Interviewer: The target is a bacterial Rrf2 family transcriptional regulator: MLSNAAKYGIRAIIFLAKNSNETKKIQAINIASGIQSPPAFLAKLLQLLAREDLISSSKGKGGGFYLTPENREHSMLDVIHAIDGKERLKKCFLGIEACNEDNLCEIHNIVVSFRKKMIKDFNEKRIGEFAD

The starting minibinder is: SREEVLSAIASLLRKADKKLAKALANGDYNDEAFIEIQDIYDKVKDILNDNGLSDEEKIELIKELAKKV

The predicted pose of the binder on its target:
């Protein structure tokens, strides 16, 4: 299902939604501290998200990462797709072996149901909904 | 047996699904609830695929994980 990178990406987006705007830009090191991510790992992830227009950045003194109103209109599913691609959520959860196993109908059905609920929920939520 | 391992997994995942349903009904942060449940699924995958564990050891670990759910 979600990669480790996608989990950190979701946490970074929520952190920025709560703490940033066009006048409150946050440096990568402070985001990494706030979500307990390794700084170099998160810096690469933030650049990816910025390239996909899911977050914004500015350079120089007083620069950093932030959300614009336009960024806030994207879904949380857009964040997952940018990090993991669309194909990861289609893969068998328990690995290739679990998908090839006889008599796994109940486990398979539970996993499929969970994945459908997750995709639906993330697609219906906008990044801006996490601002408080 | 393998069937007993799979039965223990199914029981754990049903418990995890009830926890998710409760979180969604309460209006909690659904994205965090989904991530928390996926961490349980990831641990189940690691246990199932660990060739160094007997089926009995796998069942024990799954039952202990269920207590945390």
């Amino acid at each position: 299902m979600l990669s480790n990178a996608a989990k950190y990406g979701i946490r970074a987006i929520i952190f920025l939604a709560k703490n940033s705007n066009e006048t409150k830009k946050i440096q990568a090191i402070n985001i990494a501290s706030g979500i307990q991510s390794p700084p170099a790992f998160l810096a690469k992830l933030l650049q990816l998200l910025a390239r996909e227009d899911l977050i914004s950045s500015s350079k120089g003194k007083g620069g950093g990462f932030y959300l614009t109103p336009e960024n806030r209109e994207h879904s949380m599913l857009d964040v997952i797709h940018a990090i993991d691609g669309k194909e990861r959520l289609k893969k068998c959860f328990l690995g290739i072996e679990a998908c090839n196993e006889d008599n796994l109908c109940e486990i398979h059905n539970i996993v499929v149901s969970f994945r459908k609920k997750m995709i639906k929920d993330f697609n219906e939520k906008r990044i801006g909904e996490f601002a408080d | 047996s393998r069937e007993e391992v799979l039965s223990a997994i199914a029981s754990l995942l049903r418990k995890a699904d009830k926890k998710l349903a409760k979180a969604l009904a309460n209006g909690d942060y659904n994205d965090e609830a989904f991530i928390e449940i996926q961490d349980i699924y990831d641990k189940v995958k690691d246990i199932l695929n660990d060739n160094g564990l007997s089926d009995e050891e796998k069942i024990e670990l799954i039952k202990e994980l269920a207590k945390k759910v």

Where do they meet?

Designer: Two binder helices and their connecting loop cover a hydrophobic target surface that includes Met1, Leu2, Ile107, Ile110 and Phe114, bordered by the charged Lys7, Glu106, Lys117 and Asp121. All structures here, and all verdicts on whether binding rises, falls or holds, are computed rather than measured.

Interviewer: Take the binder replacement Gln38Arg, in the second helix.

Designer: It scores far below the parent, our best design so far. Gln38 packs against target Met1 and Leu2 and hydrogen-bonds to Leu2's backbone. The variant has no reliable pose; arginine may be too long and too positive here.

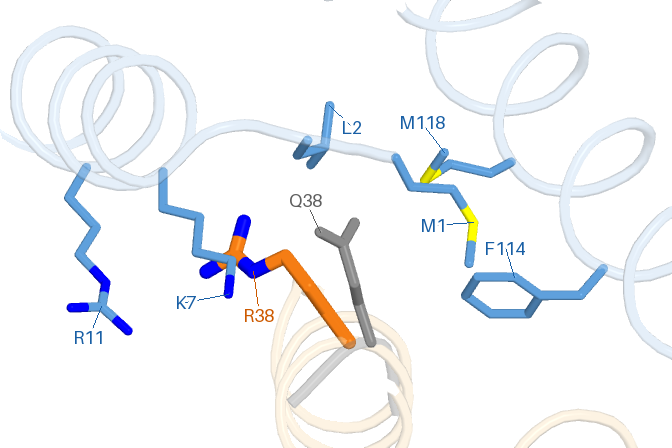
Gln38Arg overlaid on the parent's pose near target Met1 and Leu2, with the old side chain gray, the new orange and target residues blue. Each close-up shows one of several predicted models, with close polar atoms joined by dashes; a bond that most other predictions lack is treated as absent in the text.

Interviewer: What about Glu3Lys, Phe34Tyr and Asp39Gly together?

Designer: Predicted binding is essentially unchanged, so the parent stays. Tyr34 keeps phenylalanine's packing and adds a hydrogen bond to target Asp121, while Gly39 loses the salt bridge to target Lys7. These may offset each other. Position 3 remains peripheral.

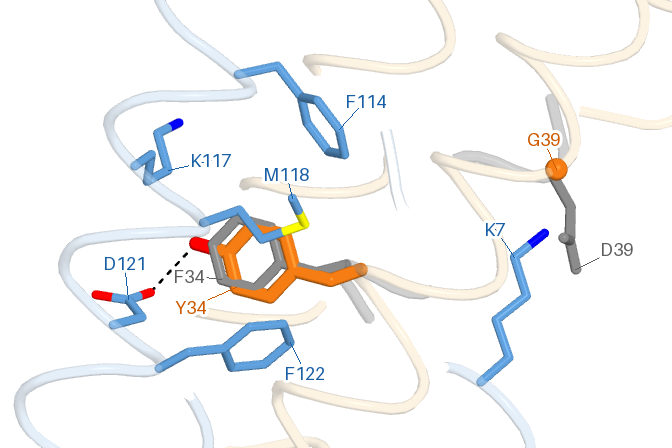
Phe34Tyr and Asp39Gly with target Lys7, Phe114 and Asp121.

Interviewer: And Leu6Lys, in the first helix?

Designer: That is predicted to destabilize the complex. Leu6 rests on target Leu104 and Ile107, where a charge is plausibly unwelcome, though the variant's pose is too uncertain to show it.

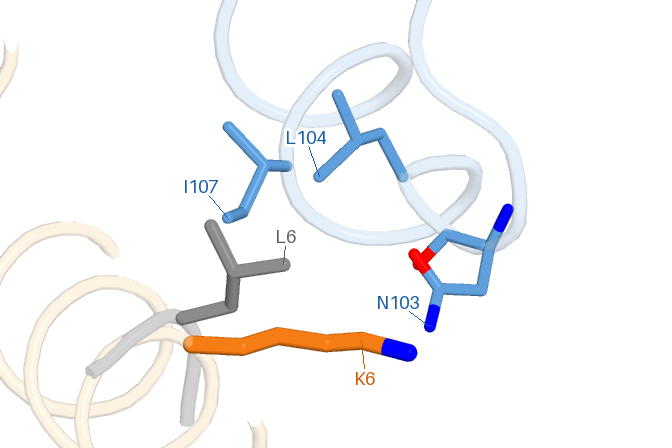
Leu6Lys overlaid on the parent's pose beside target Leu104 and Ile107.

Interviewer: Suppose Leu6Gln comes with Asp31Met.

Designer: Predicted binding is improved, and this becomes the parent. Asp31 forms a salt bridge with target Lys125 but sits near the like-charged Asp121. Methionine removes that repulsion and extends the packing to target Ile10, Ile14 and Met76. Gln6 lies against target Asn103 and Leu104. The pocket filling looks helpful, but neither replacement is isolated.

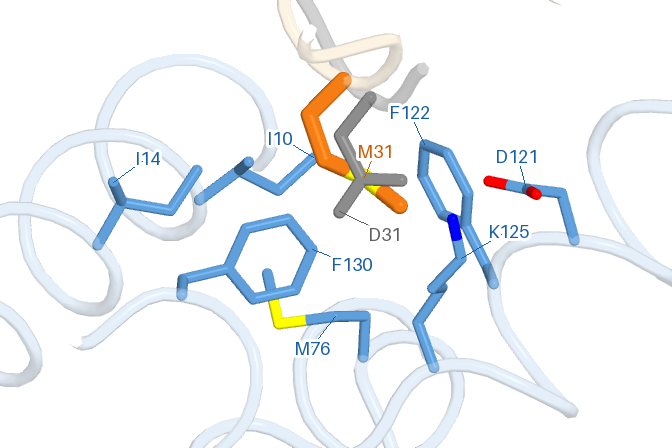
Asp31Met among target Ile10, Ile14, Met76 and Phe122.

Interviewer: How does Gln38Met fare?

Designer: It scores level with the parent and is not kept. Methionine gives up the backbone hydrogen bond to target Leu2 and reaches target Phe114 and Met118, apparently an even trade.

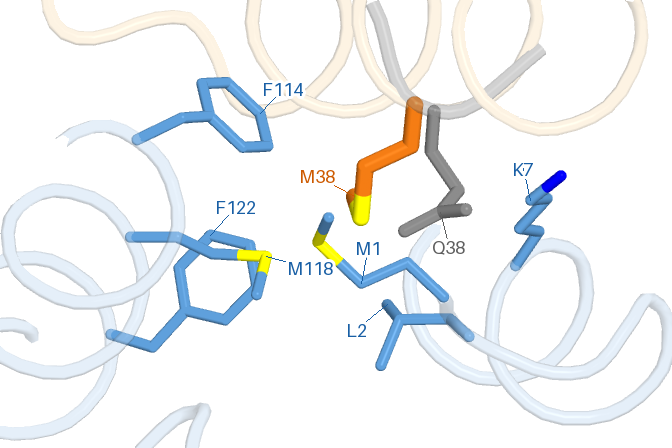
Gln38Met with target Leu2, Phe114 and Met118.

Interviewer: What of Arg14His, Asp39Ser and Val44Ile?

Designer: Predicted binding is much weaker. In the parent, Arg14 and Asp39 form salt bridges with target Glu106 and Lys7, while Val44 only grazes target Leu94. Losing both bridges could be costly, but no dependable pose emerges to check that.

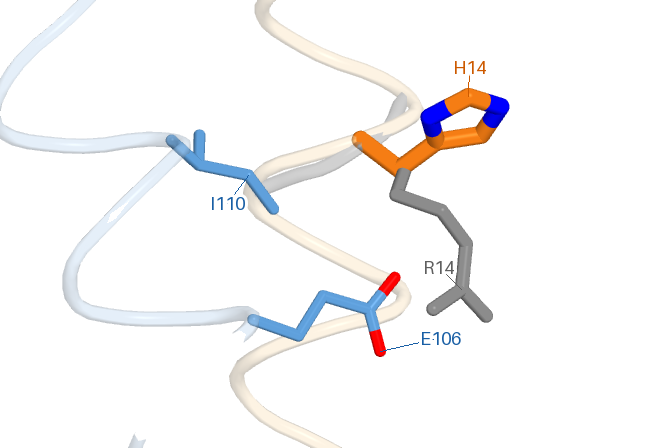
Arg14His overlaid on the parent's pose near target Glu106 and Ile110.

Interviewer: And Asn30His, Asp39Arg and Lys45Tyr?

Designer: Predicted binding holds steady, and the parent stays. His30, in the loop, preserves the hydrogen bond to target Asp121. Arg39 forfeits the bridge to target Lys7, while Tyr45 packs on target Phe93 as well as Leu94, perhaps compensating.

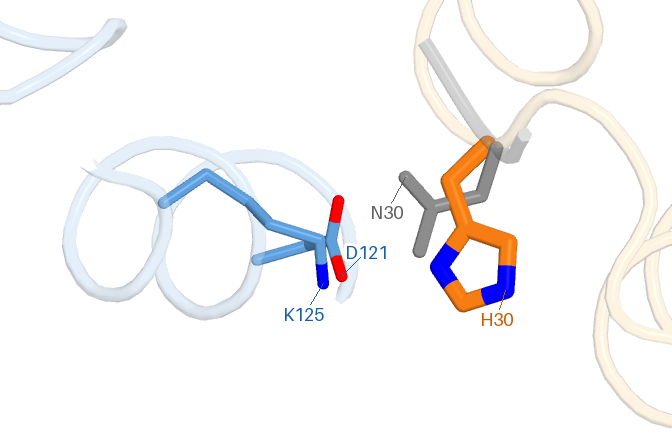
Asn30His beside target Asp121 and Lys125.

Interviewer: What if Asn30His accompanies Arg14Tyr and Ile35Met?

Designer: That variant scores below the parent. His30 still bonds to target Asp121, but Tyr14 cannot form the salt bridge to target Glu106, and Met35 loses isoleucine's contact with target Arg11. The bridge is a suspect, although the effects cannot be separated.

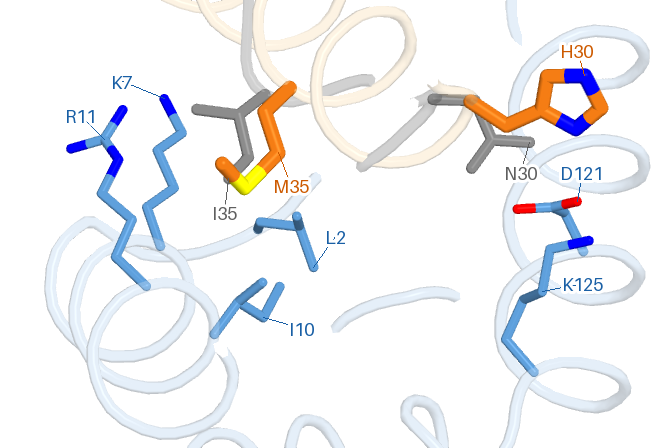
Ile35Met and Asn30His with target Lys7, Ile10 and Asp121.

Interviewer: Consider Ala16Leu, Phe34Asn and Gln38Val.

Designer: Together they are predicted to stabilize the complex, giving a new parent. Val38 trades a backbone hydrogen bond for packing on target Phe114 and Met118. Asn34 abandons phenylalanine's broad contacts, and Leu16 just brushes target Phe114. Meanwhile, binder Leu20 and Leu24 gain contact with target Lys117, so removing the ring may let the first helix settle closer.

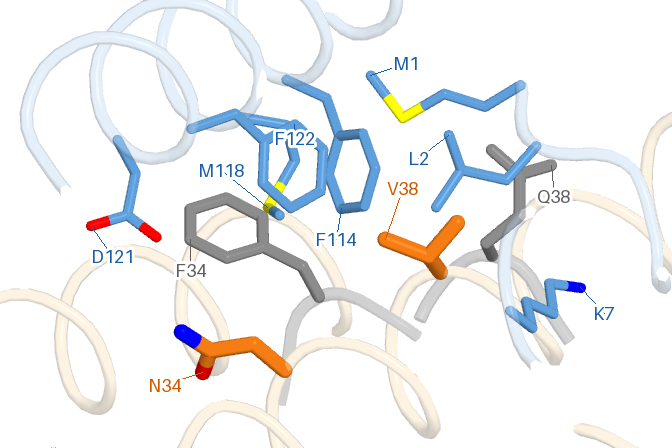
Gln38Val and Phe34Asn with target Leu2, Phe114, Met118 and Asp121.

Interviewer: What does Glu32Arg do?

Designer: Predicted binding is reduced. Glu32 lies at the fringe near target Arg11, and arginine makes no lasting contact. Repulsion is possible; binder Leu20 also loses packing on target Lys117 and Met118.

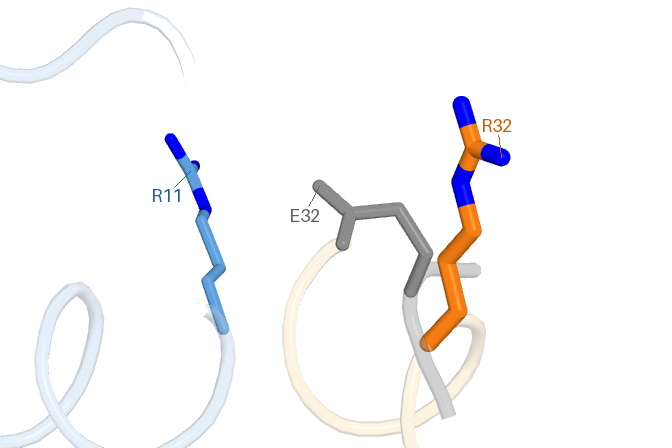
Glu32Arg near target Arg11.

Interviewer: And Arg2Lys?

Designer: It scores far below the parent. Neither side chain touches the target consistently, so local contacts do not explain this. Farther away, binder Tyr29 loses its hydrogen bond to target Asp121.

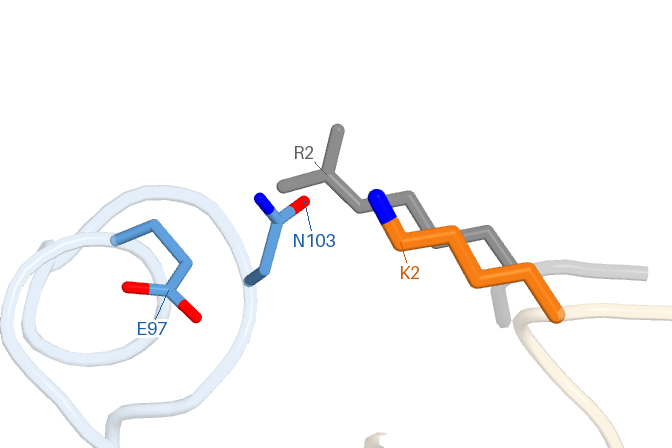
Arg2Lys with target Glu97 and Asn103.

Interviewer: How about Ala10Ser, Tyr29Lys and Val38Asp?

Designer: Predicted binding is about the same, so they are not carried forward. Lys29 loses tyrosine's hold on target Asp121, Lys125 and Phe130. Asp38 leaves target Phe114 and Met118 for a salt bridge to Lys7 and backbone hydrogen bonds to Met1 and Leu2. Ser10, like alanine, makes only glancing contact.

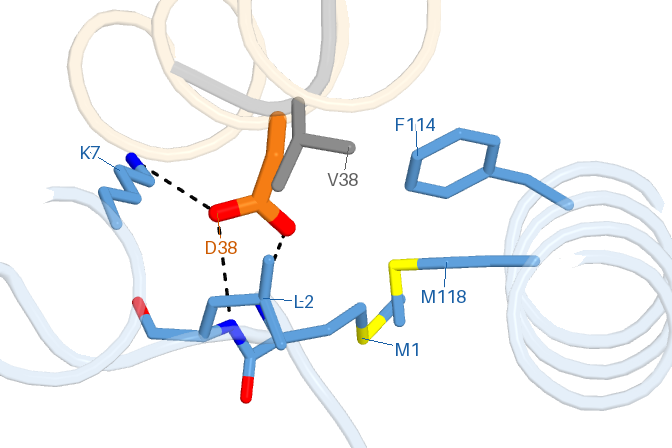
Val38Asp with target Met1, Leu2 and Lys7.

Interviewer: What happens with Tyr41Phe?

Designer: Predicted binding is stronger, and the variant takes over as parent. The ring keeps target Met1, Phe93, Val111 and Phe114 and adds Ile110. Such nonpolar surroundings probably suit a ring without a hydroxyl, which is costly to bury unpaired.

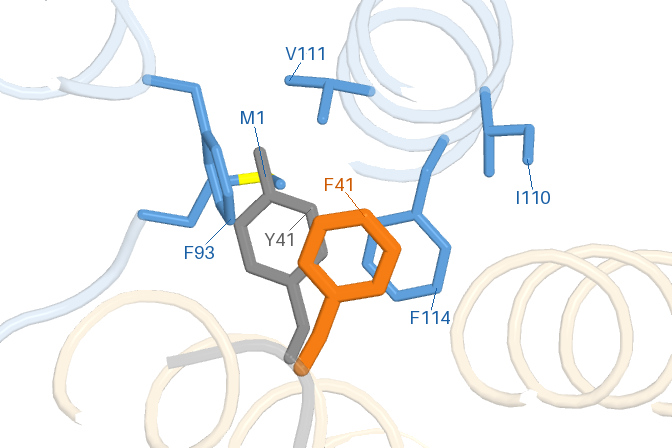
Tyr41Phe among target Met1, Phe93, Ile110, Val111 and Phe114.

Interviewer: And Leu20Met with Asp39Ser?

Designer: The pair scores below the parent. Met20 extends leucine's contacts to target Met118 and Asp121, while Ser39 exchanges the salt bridge with target Lys7 for a hydrogen bond. Earlier variants lost that bridge without a net penalty, so the cause is unclear.

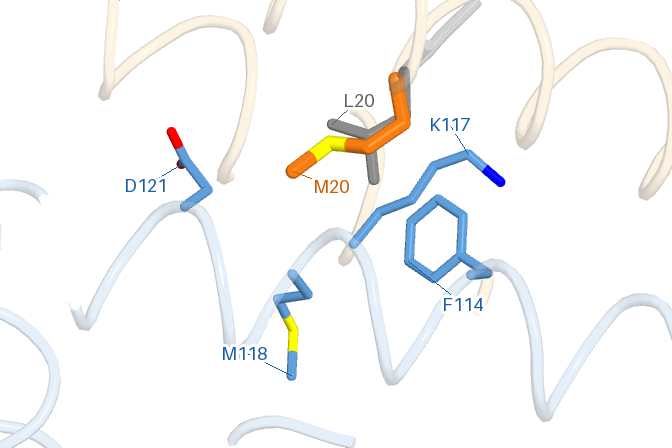
Leu20Met with target Phe114, Lys117, Met118 and Asp121.

Interviewer: What about Leu20Val with Phe41Ser?

Designer: They are predicted to destabilize the complex severely. Both shrink side chains that cover target Phe114, and serine removes the ring from its hydrophobic pocket. A cavity is a likely cost, though the pose is unreliable.

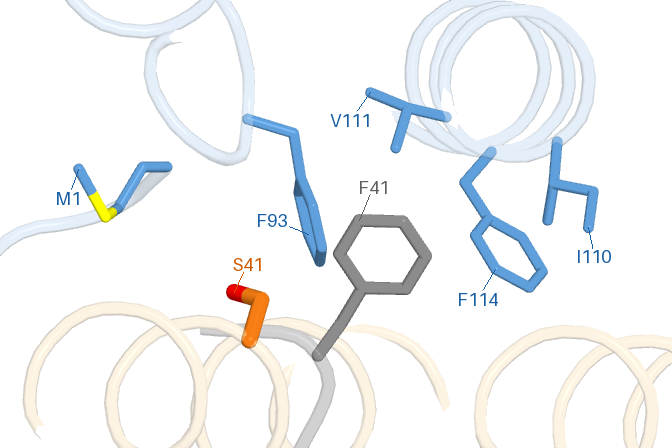
Phe41Ser with target Phe93, Ile110, Val111 and Phe114.

Interviewer: How does Glu32Arg behave in this parent?

Designer: Predicted binding is again weaker. Glu32 only skims target Ile14, whereas arginine sits near target Arg11, whose salt bridge with binder Glu36 disappears. That supports charge repulsion as the reason.

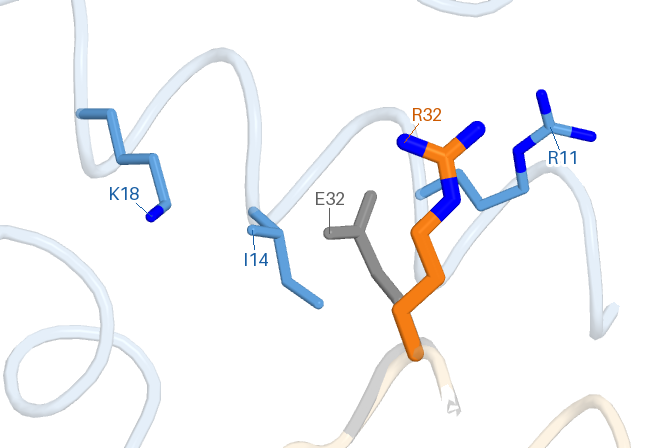
Glu32Arg near target Arg11, Ile14 and Lys18.

Interviewer: And Val38Asp alone?

Designer: It scores far below the parent. Aspartate again bridges to target Lys7 and leaves Phe114 and Met118, and binder Asp17 and Ala21 lose contacts too. Polar bonds seem not to repay the lost packing here. Since it was tolerated earlier, with other replacements and a different parent, context appears to matter.

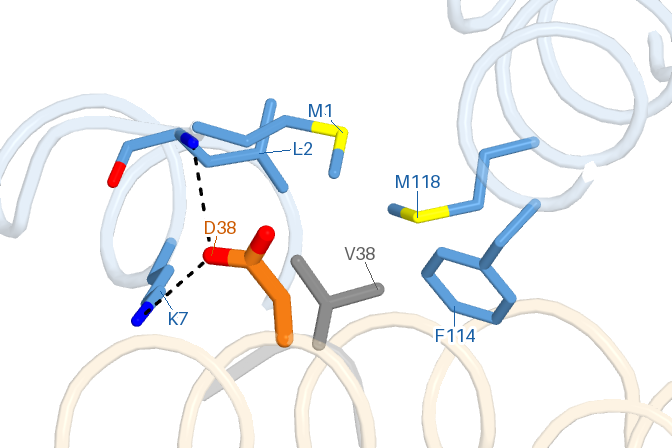
Val38Asp with target Leu2, Lys7, Phe114 and Met118.

Interviewer: What about Leu24Tyr?

Designer: Predicted binding is sharply reduced. Leu24 lies against target Lys117 and Asp121, while tyrosine merely brushes Lys120. Binder Asp17 and Ala21 also lose contacts, suggesting that the larger ring displaces this end of the first helix.

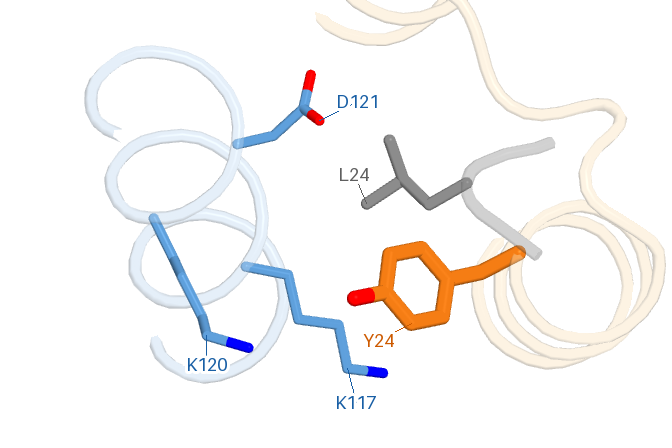
Leu24Tyr with target Lys117, Lys120 and Asp121.

Interviewer: And Lys45Leu?

Designer: It scores above the parent and is kept. Leucine retains target Phe93 and adds Val111, while binder Leu13 and Leu48 gain packing on target Ile107. A nonpolar side chain likely suits this patch better than a charged one.

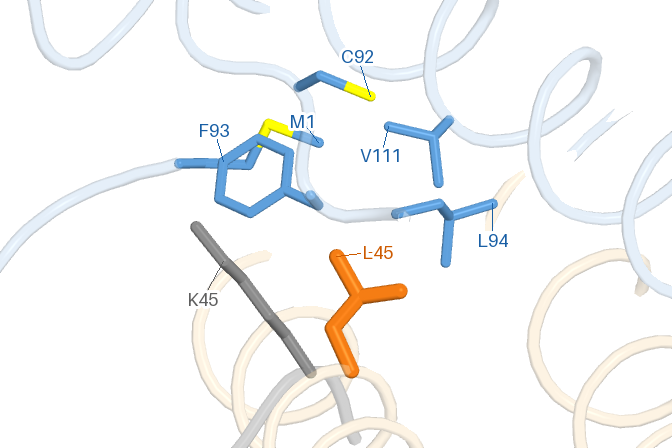
Lys45Leu with target Phe93, Leu94 and Val111.

Interviewer: Which design comes out best overall?

Designer: That last variant, which scores far above the start and has a confidently predicted interface. It carries Leu6Gln, Ala16Leu, Asp31Met, Phe34Asn, Gln38Val, Tyr41Phe and Lys45Leu: SREEVQSAIASLLRKLDKKLAKALANGDYNMEANIEIVDIFDKVLDILNDNGLSDEEKIELIKELAKKV

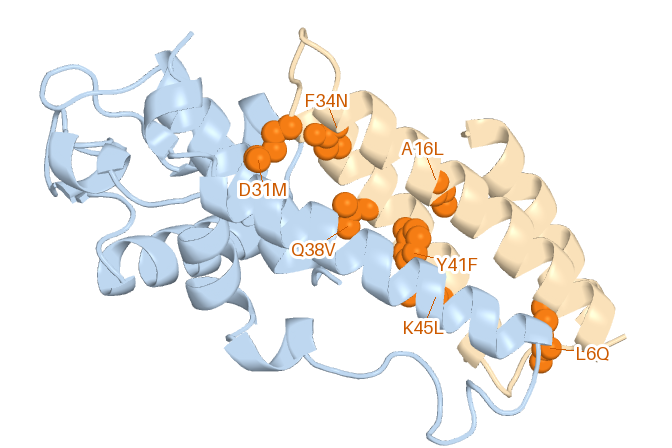
The final complex, with the target pale blue, the binder pale orange and side chains that differ from the start as orange spheres.

Interviewer: So what does this target want from a binder?

Designer: The predictions favor a nonpolar face on the second helix: Phe41 against target Ile110, Val111 and Phe114, Leu45 on Phe93, and Val38 between Leu2 and Met118. Binder Met31 fills the pocket by target Ile10 and Phe122, though its benefit is seen only alongside Gln6. On the first helix, they favor keeping Leu20 on target Phe114 and Leu24 on Lys117. Around the rim, binder Arg14, Asp17 and Asp42 complement target Glu106, Lys117 and Lys7, while the bridge from binder Asp39 seems dispensable in some combinations.

They disfavor lysine at binder position 6, arginine at 32 or 38, tyrosine at 24, and shrinking 20 and 41 together. Aspartate at 38 is risky, and so is changing Arg2 to lysine, for reasons the contacts leave unexplained.